# Fitting a helical minibinder to a nucleotide pyrophosphohydrolase

A surface that mixes hydrocarbon, charge and exposed backbone poses a chemical problem: a binder must cover the nonpolar groups without stripping water from polar groups it cannot partner. The site on this bacterial nucleotide pyrophosphohydrolase was such a surface, a loop leading into a helix of valines and leucines interspersed with acidic residues.

Target sequence: MMNSIQRKVDRFTTVHELQVSAVVSLLDLVSEVGELCKEYLVETNYGRKENSGKSIRIDNEMGDVVYSLAVVGNCLGVDFEHCLDLALDKYEQRLSAGGHPGSNQVD

Starting binder, 93 residues: SEDEEEAVALVEAALEAGASPDEVLAEVGLGAAVYAALIEAAKANGEEALEEKEELEGDLAFLDVFVDESDEMSKQDKRVMRRIIRRYSRYLD

Here is the predicted structure of the unmutated complex.
Amino acid sequence: MMNSIQRKVDRFTTVHELQVSAVVSLLDLVSEVGELCKEYLVETNYGRKENSGKSIRIDNEMGDVVYSLAVVGNCLGVDFEHCLDLALDKYEQRLSAGGHPGSNQVD
Amino acid sequence: SEDEEEAVALVEAALEAGASPDEVLAEVGLGAAVYAALIEAAKANGEEALEEKEELEGDLAFLDVFVDESDEMSKQDKRVMRRIIRRYSRYLD
Repeated sequence: MMNSIQRKVDRFTTVHELQVSAVVSLLDLVSEVGELCKEYLVETNYGRKENSGKSIRIDNEMGDVVYSLAVVGNCLGVDFEHCLDLALDKYEQRLSAGGHPGSNQVD
Repeated sequence: SEDEEEAVALVEAALEAGASPDEVLAEVGLGAAVYAALIEAAKANGEEALEEKEELEGDLAFLDVFVDESDEMSKQDKRVMRRIIRRYSRYLD
């Protein structure tokens, strides 16, 4: 847990006694992502209109997703920055070789 | 109700079989997430997802009873699971 977002959330959950199991944290993350997707789709009427309204709701929903993801990362004992670096290195190699960061390039 | 009575029987059978909370929650909770996504996708196409709603209702009834009856789940795990159940129940509208 070296990432500043993860440390902030870990402190919050520790102070307020909000620790959960890894499985429950993963299910919570999935549900929060679903909420973000739903709010975006509702605001844009499923792609049928421009919603030129505020994007403030996106900030709130994104915050919930970031919080939940950090809880998962802390439960699993992973570091977001390290994990992201691994992914970006992988994507960069795929782009150099084939021009796509697709997931079908497994060693 | 009949859905609730069925959920009680299924949950009690799972507990008697020694199913762990992690296994039950992962399987049924992911199932609920899939049906919720299918329901929302159907709305995007102007369609009703009646079968998916029935499946989601069953999953949520099961989860609700399991959370109440499990002795192995922590208080905080139960609290978060109840929030998740409420969240998905709104997809049935």

The structures and outcomes described here all came from modelling, and none was measured. The binder met the target with its helices 2 and 4. Each trial applied one or two swaps to the running best, initially the starting design. Swaps always name binder residues.

## Helix 4 and its neighbors along the target helix

Trial 1 made the swap V80F, which was predicted to weaken affinity. In helix 4, both valine and phenylalanine rested against the target's V20, V24 and D28. The ring found no new partner, so it probably added bulk where valine already sufficed. V80 stayed.

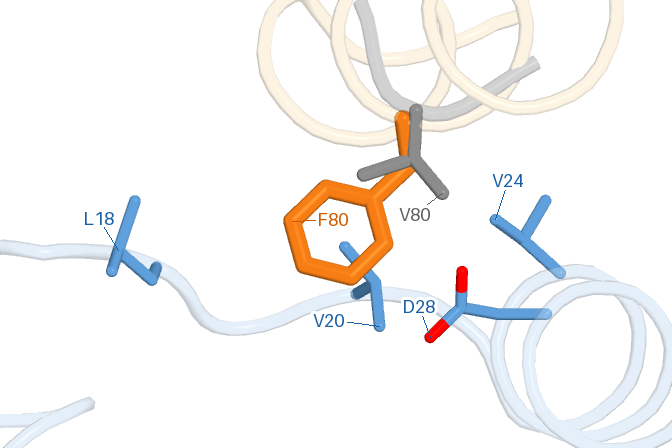
V80F beside target V20, V24 and D28, with the old side chain gray, the new one orange and target residues blue. Dashes in these pictures mark polar contacts in a single prediction; the text goes by what most predictions agree on, which may be fewer bonds.

In trial 2, with R83M and R87Q, the complex was expected to form far less readily. Both helix 4 arginines had formed salt bridges with the target's D28, and R87 had also paired with E32 and hydrogen-bonded to S31. The variant had no reliable placement on the target. Removing positive charge opposite an acidic patch was a plausible cause, though the loss could not be divided between the swaps. Both arginines stayed.

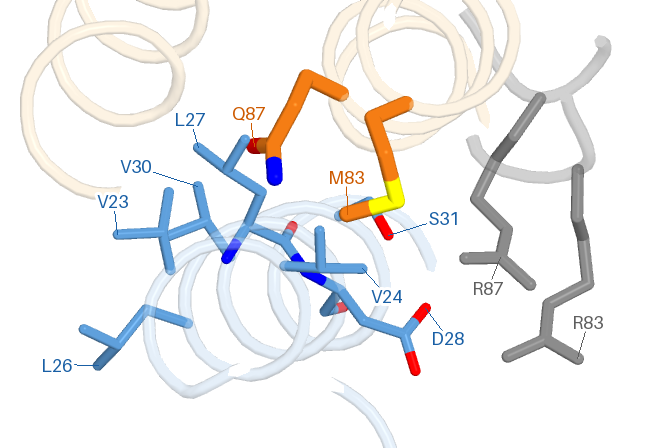
R83M and R87Q, laid onto the earlier design's pose, near target L27, D28 and S31.

Trial 3 paired L30F with I84E and was likely, relative to the running best, to be very detrimental to binding. The binder's L30, in helix 2, and I84 had both leaned on the target's L27, with I84 also touching D28. Again no dependable pose emerged. Glutamate would have put negative charge beside a leucine and an aspartate, but the larger ring at 30 might also have interfered. Neither swap was kept.

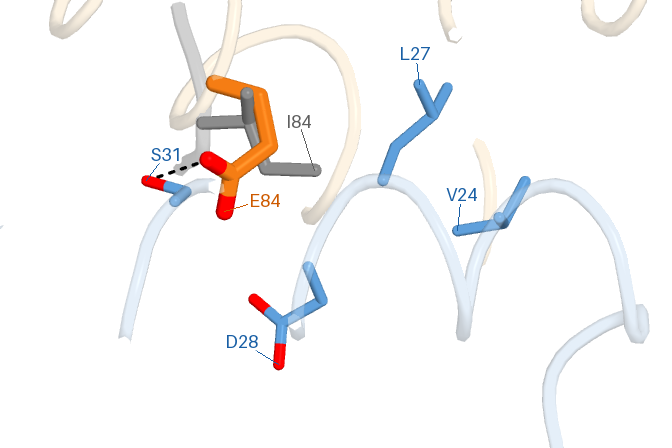
I84E with target V24, L27, D28 and S31.

In trial 4, predicted binding after Y88Q was worse than that of the running best. The helix 4 tyrosine had covered the target's S31, whereas glutamine made no lasting contact. I84 now touched S31, but R87 lost its packing there and its salt bridge to D28. The ring may have both covered surface and supported its neighbor, and it was retained.

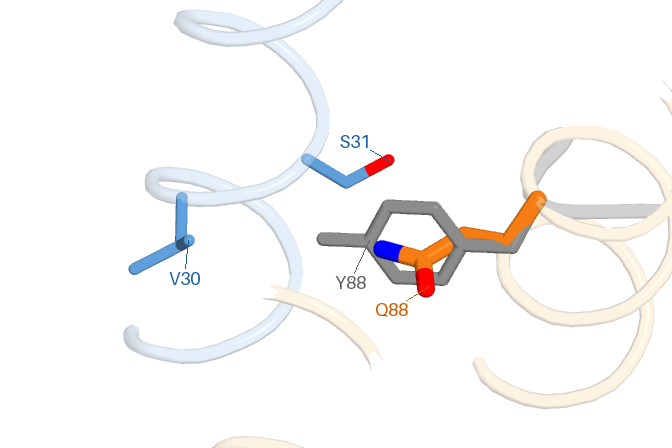
Y88Q near target V30 and S31.

Trial 5, A26L, seemed in the model to help binding. Alanine in helix 2 had only grazed the target's V23, while leucine packed against it. Burying more nonpolar surface apparently outweighed the loss of a salt bridge between the binder's R90 and the target's E35. This variant became the running best.

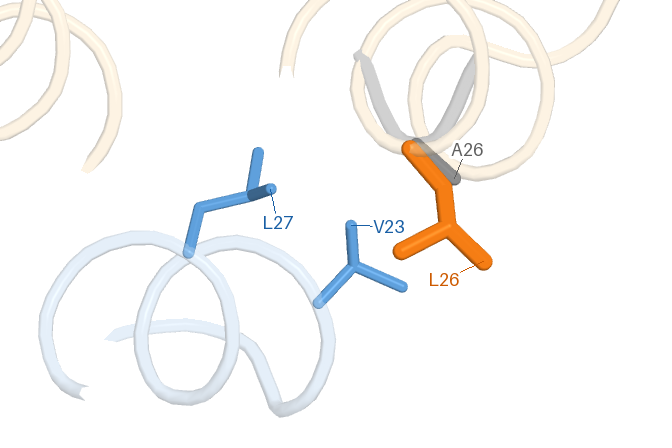
A26L beside target V23 and L27.

The takeaway from trial 6, R79A, was that predicted binding held steady. Neither side chain at this helix 4 position kept contact with the target. R90 regained its bridge to the target's E35 without evident benefit, suggesting that this pairing mattered little. The swap was not adopted.

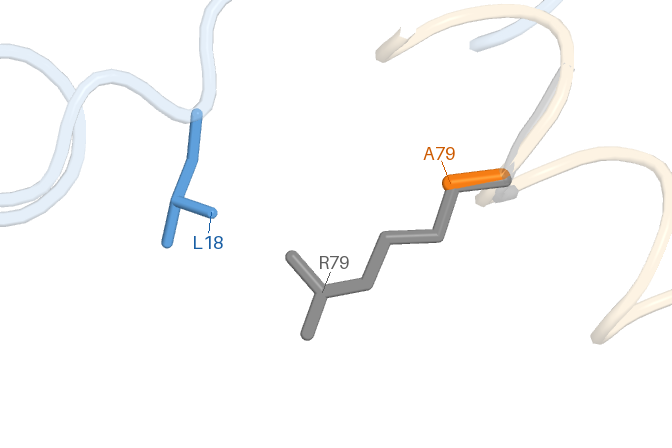
R79A near target L18.

## The target loop and the helix 2 face

Trial 7 combined L50P and Q76N, which together improved predicted affinity. Position 50, in helix 3, had no stable target contact either way. In helix 4, Q76 had lain against the target's L18 and V20. The shorter asparagine kept L18 and hydrogen-bonded to the backbone of E17 and Q19. Loop backbone often has polar groups free for such bonds, which may explain the gain despite some contacts lost by the binder's V80 and R87. Proline's share was unknown, and both swaps were carried forward.

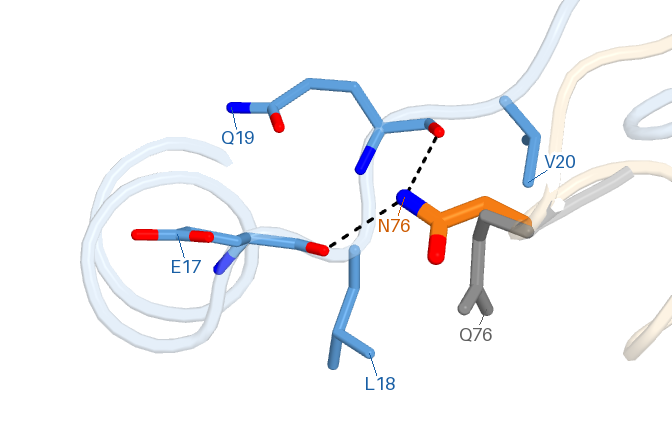
Q76N beside target E17, L18, Q19 and V20.

With A33L and N76Q in trial 8, the complex was expected to form much less readily. Leucine in helix 2 pressed on the target's V30, which alanine had only brushed. Glutamine recovered contact with V20 but gave up the backbone hydrogen bonds. That fitted the idea that amide reach mattered at 76, although crowding at 33 could also have contributed. Both swaps were dropped.

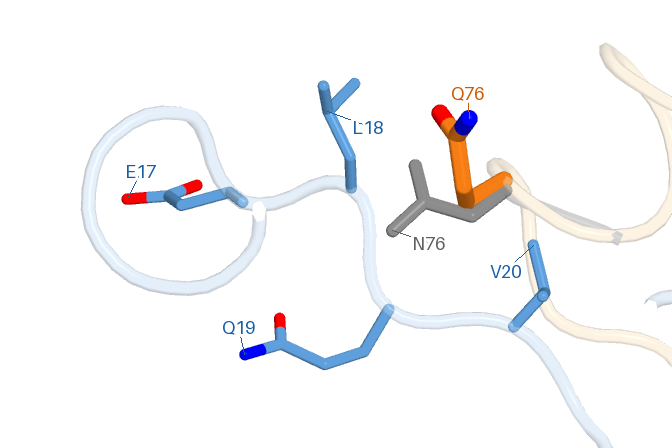
N76Q beside target E17, L18, Q19 and V20.

Trial 9, Y35K with E40D, was likely neutral for binding in the model. Both positions lay in helix 2, and residue 35 never held the target. E40 had packed on the target's K38, while aspartate only skimmed K38 and L41, suggesting that glutamate's contact had been worth little. The running best stood.

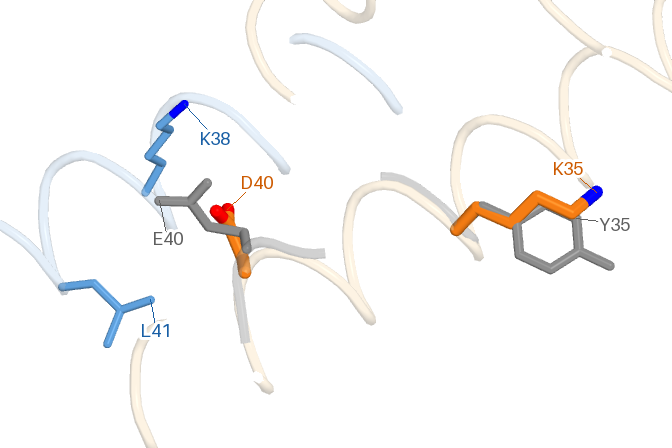
Y35K and E40D, with target K38 and L41.

## Positions around the target's V23 and L27

In trial 10, computed binding after L26V was worse than that of the running best. Leucine by then reached the target's V23 and L27, but valine reached only V23. With alanine also inferior here, leucine's length appeared to matter, and L26 stayed.

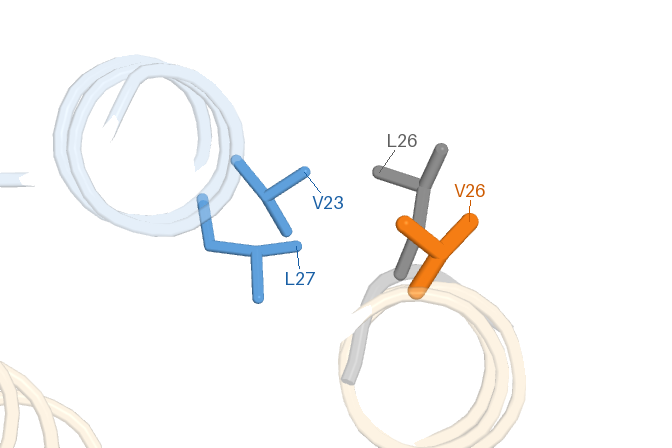
L26V beside target V23 and L27.

Trial 11, M81L with I84Y, seemed to hurt predicted binding. In helix 4, M81 had spanned the target's V24 and L27, whereas leucine touched only V24. Tyrosine at 84 kept L27 and S31 but lost D28. The binder's L25 picked up L27, and its Y91 lost a hydrogen bond to the target's E35. Either swap could have spoiled the fit, and neither was kept.

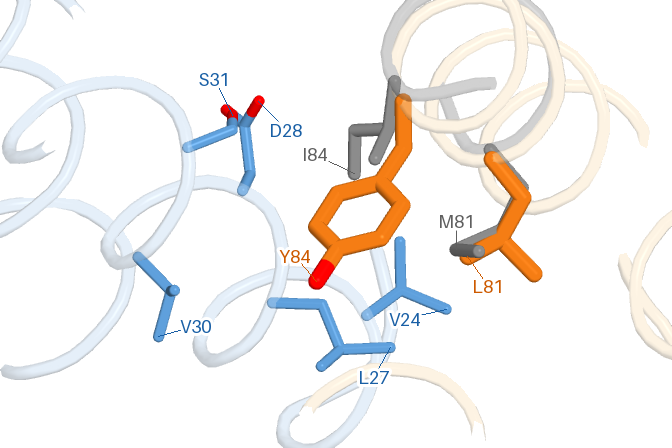
M81L and I84Y with target V24, L27, D28 and S31.

For E40S and I84V in trial 12, the prediction was that binding held steady. Serine gave up the target's K38 and scarcely reached L41. Valine lost L27 but kept D28 and S31, while the binder's R87 gained contacts, including its bridge to D28. Gains and losses may have offset each other. The running best was unchanged.

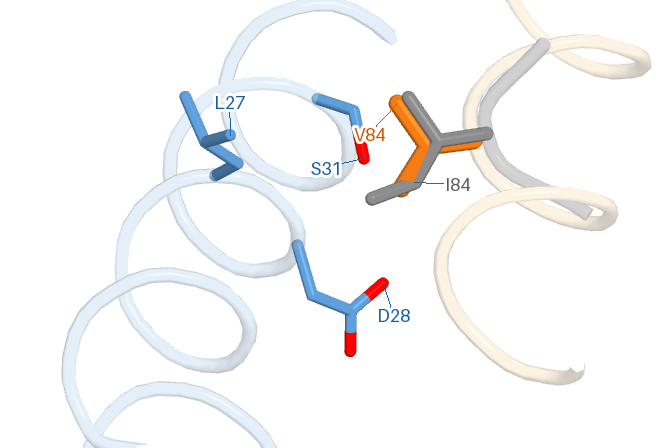
I84V beside target L27, D28 and S31.

Trial 13 introduced D22N and G29A in helix 2, weakening predicted affinity. Asparagine touched the target's V23 as aspartate had, alanine packed on L27 where glycine had hardly reached, and R87 again bridged to D28. These contacts did not explain the decline. Both swaps were discarded.

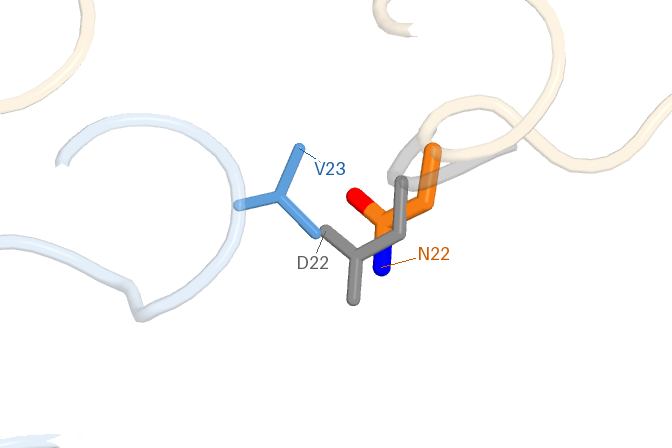
D22N beside target V23.

After L30K in trial 14, the complex was expected to form less readily. Leucine had packed on the target's L27, which lysine only grazed, and the binder's Y91 lost its bond to E35. A charged side chain was probably a poor cover for this nonpolar patch, so L30 stayed.

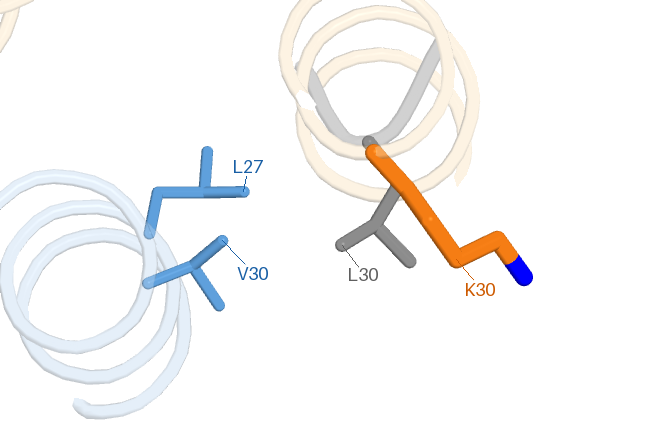
L30K near target L27 and V30.

## The ends of the site and the binder's outer surface

Trial 15, E40L with D64Q, was predicted to be beneficial relative to the running best. Glutamate had touched only the target's K38, while leucine lay against C37, K38 and L41. The binder's R87 also regained packing on S31. Position 64, in helix 3, had no stable target contact before or after. Since variants with aspartate or serine at 40 had changed little, added nonpolar coverage was the likeliest explanation, though D64Q was never tested separately. Both swaps entered the running best.

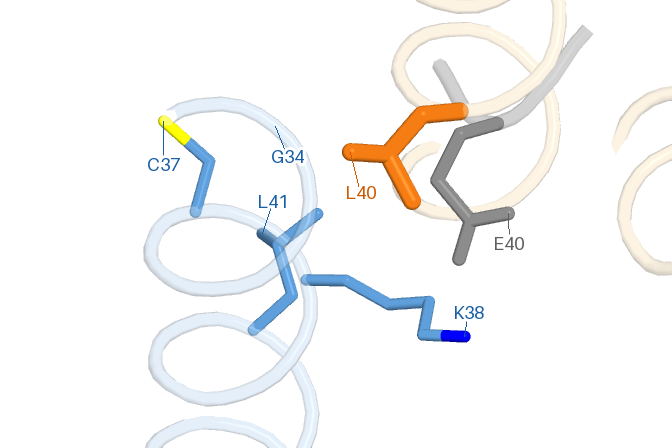
E40L beside target C37, K38 and L41.

In trial 16, modelled binding after E12K was on par with the running best. This helix 1 position lay away from the target, which probably made the charge reversal unimportant. A salt bridge appeared between the binder's R87 and the target's E35 without clear benefit, and E12 stayed.

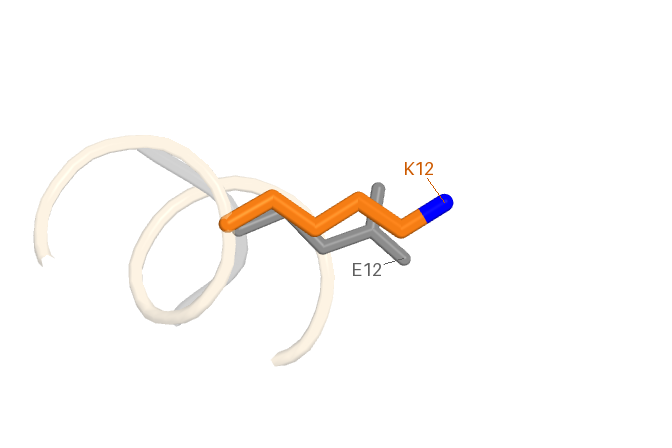
E12K, with no target residue close enough to draw.

Trial 17, N76K with D77M, seemed to hurt predicted binding severely. N76 had bonded to the target's loop backbone, while its helix 4 neighbor D77 had hydrogen-bonded to the backbone and side chain of S21 and touched V24. The variant could not be placed with confidence. Two long side chains presumably failed to reproduce these short-range bonds, though their separate effects were unknown. Both were rejected.

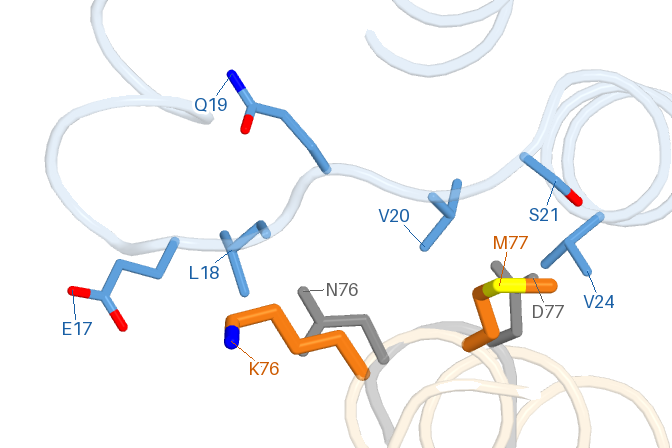
N76K and D77M with target E17, Q19, S21 and V24.

The takeaway from trial 18, G31A with S89G, was that computed binding held steady. These positions, in helices 2 and 4 respectively, made no persistent target contact before or after, consistent with the small effect. Neither swap was adopted.

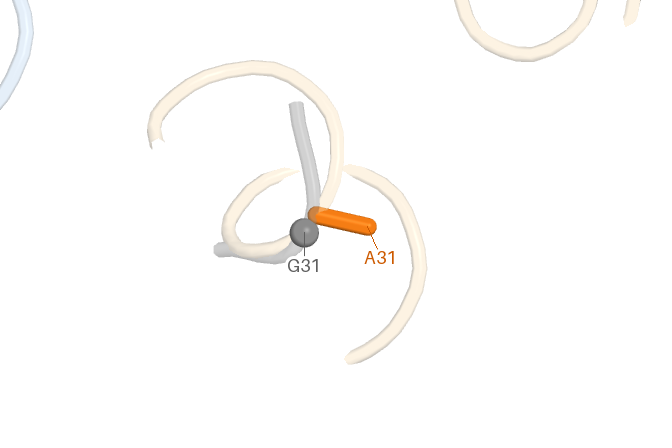
G31A, with no target residue near enough to show.

Trial 19 paired E6V, in helix 1, with G31A and left predicted affinity about as it was. Neither position engaged the target with either side chain, so the running best stood.

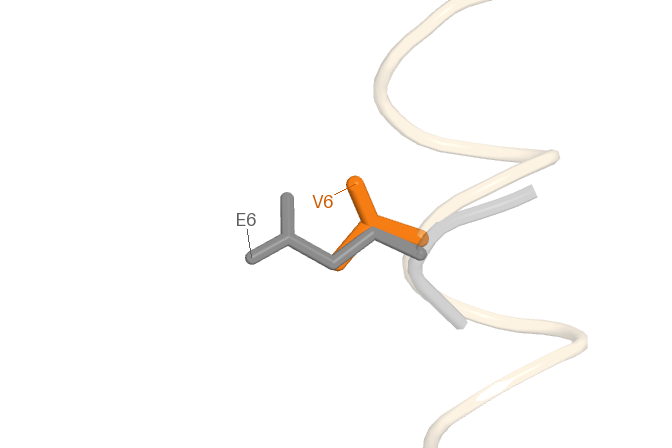
E6V, with no target residue within drawing range.

## What the target asked of a binder

The overall best design came from trial 15 and carried A26L, E40L, L50P, D64Q and Q76N. Its predicted binding was far better than the start's, and its interface was modelled with confidence.

Final sequence: SEDEEEAVALVEAALEAGASPDEVLLEVGLGAAVYAALILAAKANGEEAPEEKEELEGDLAFLQVFVDESDEMSKNDKRVMRRIIRRYSRYLD

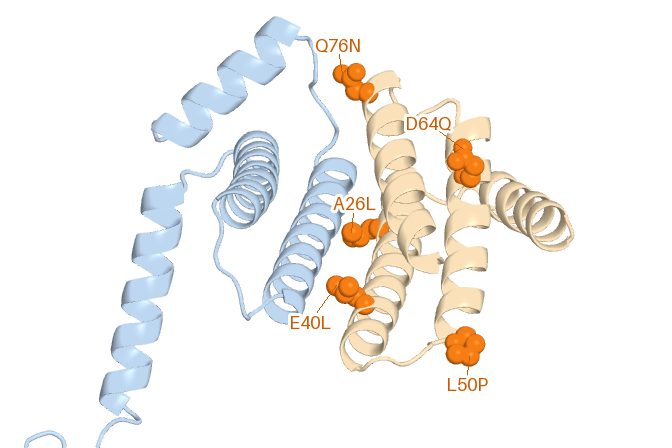
The whole final complex, with the target pale blue, the binder pale orange and side chains that differ from the start as orange spheres.

The predictions favored short polar side chains, the binder's N76 and D77, against the target's E17 to S21 loop. Over the target's V23, V24 and L27 they favored well-sized nonpolar residues: L26, L30, V80, M81 and I84, with valine at 84 tolerated in one pairing. R83 and R87 complemented the acidic D28 and E32, and Y88 covered S31. Farther along, L40 suited the target's C37, K38 and L41, while Y91 met E35 and K38.

The predictions disfavored a large ring at 80, a shorter residue than leucine at 26, lysine at 30 and glutamine at 88. Paired swaps gave less specific warnings, against removing both arginines, placing an acid or a ring at 84, and lengthening the residues that faced the loop.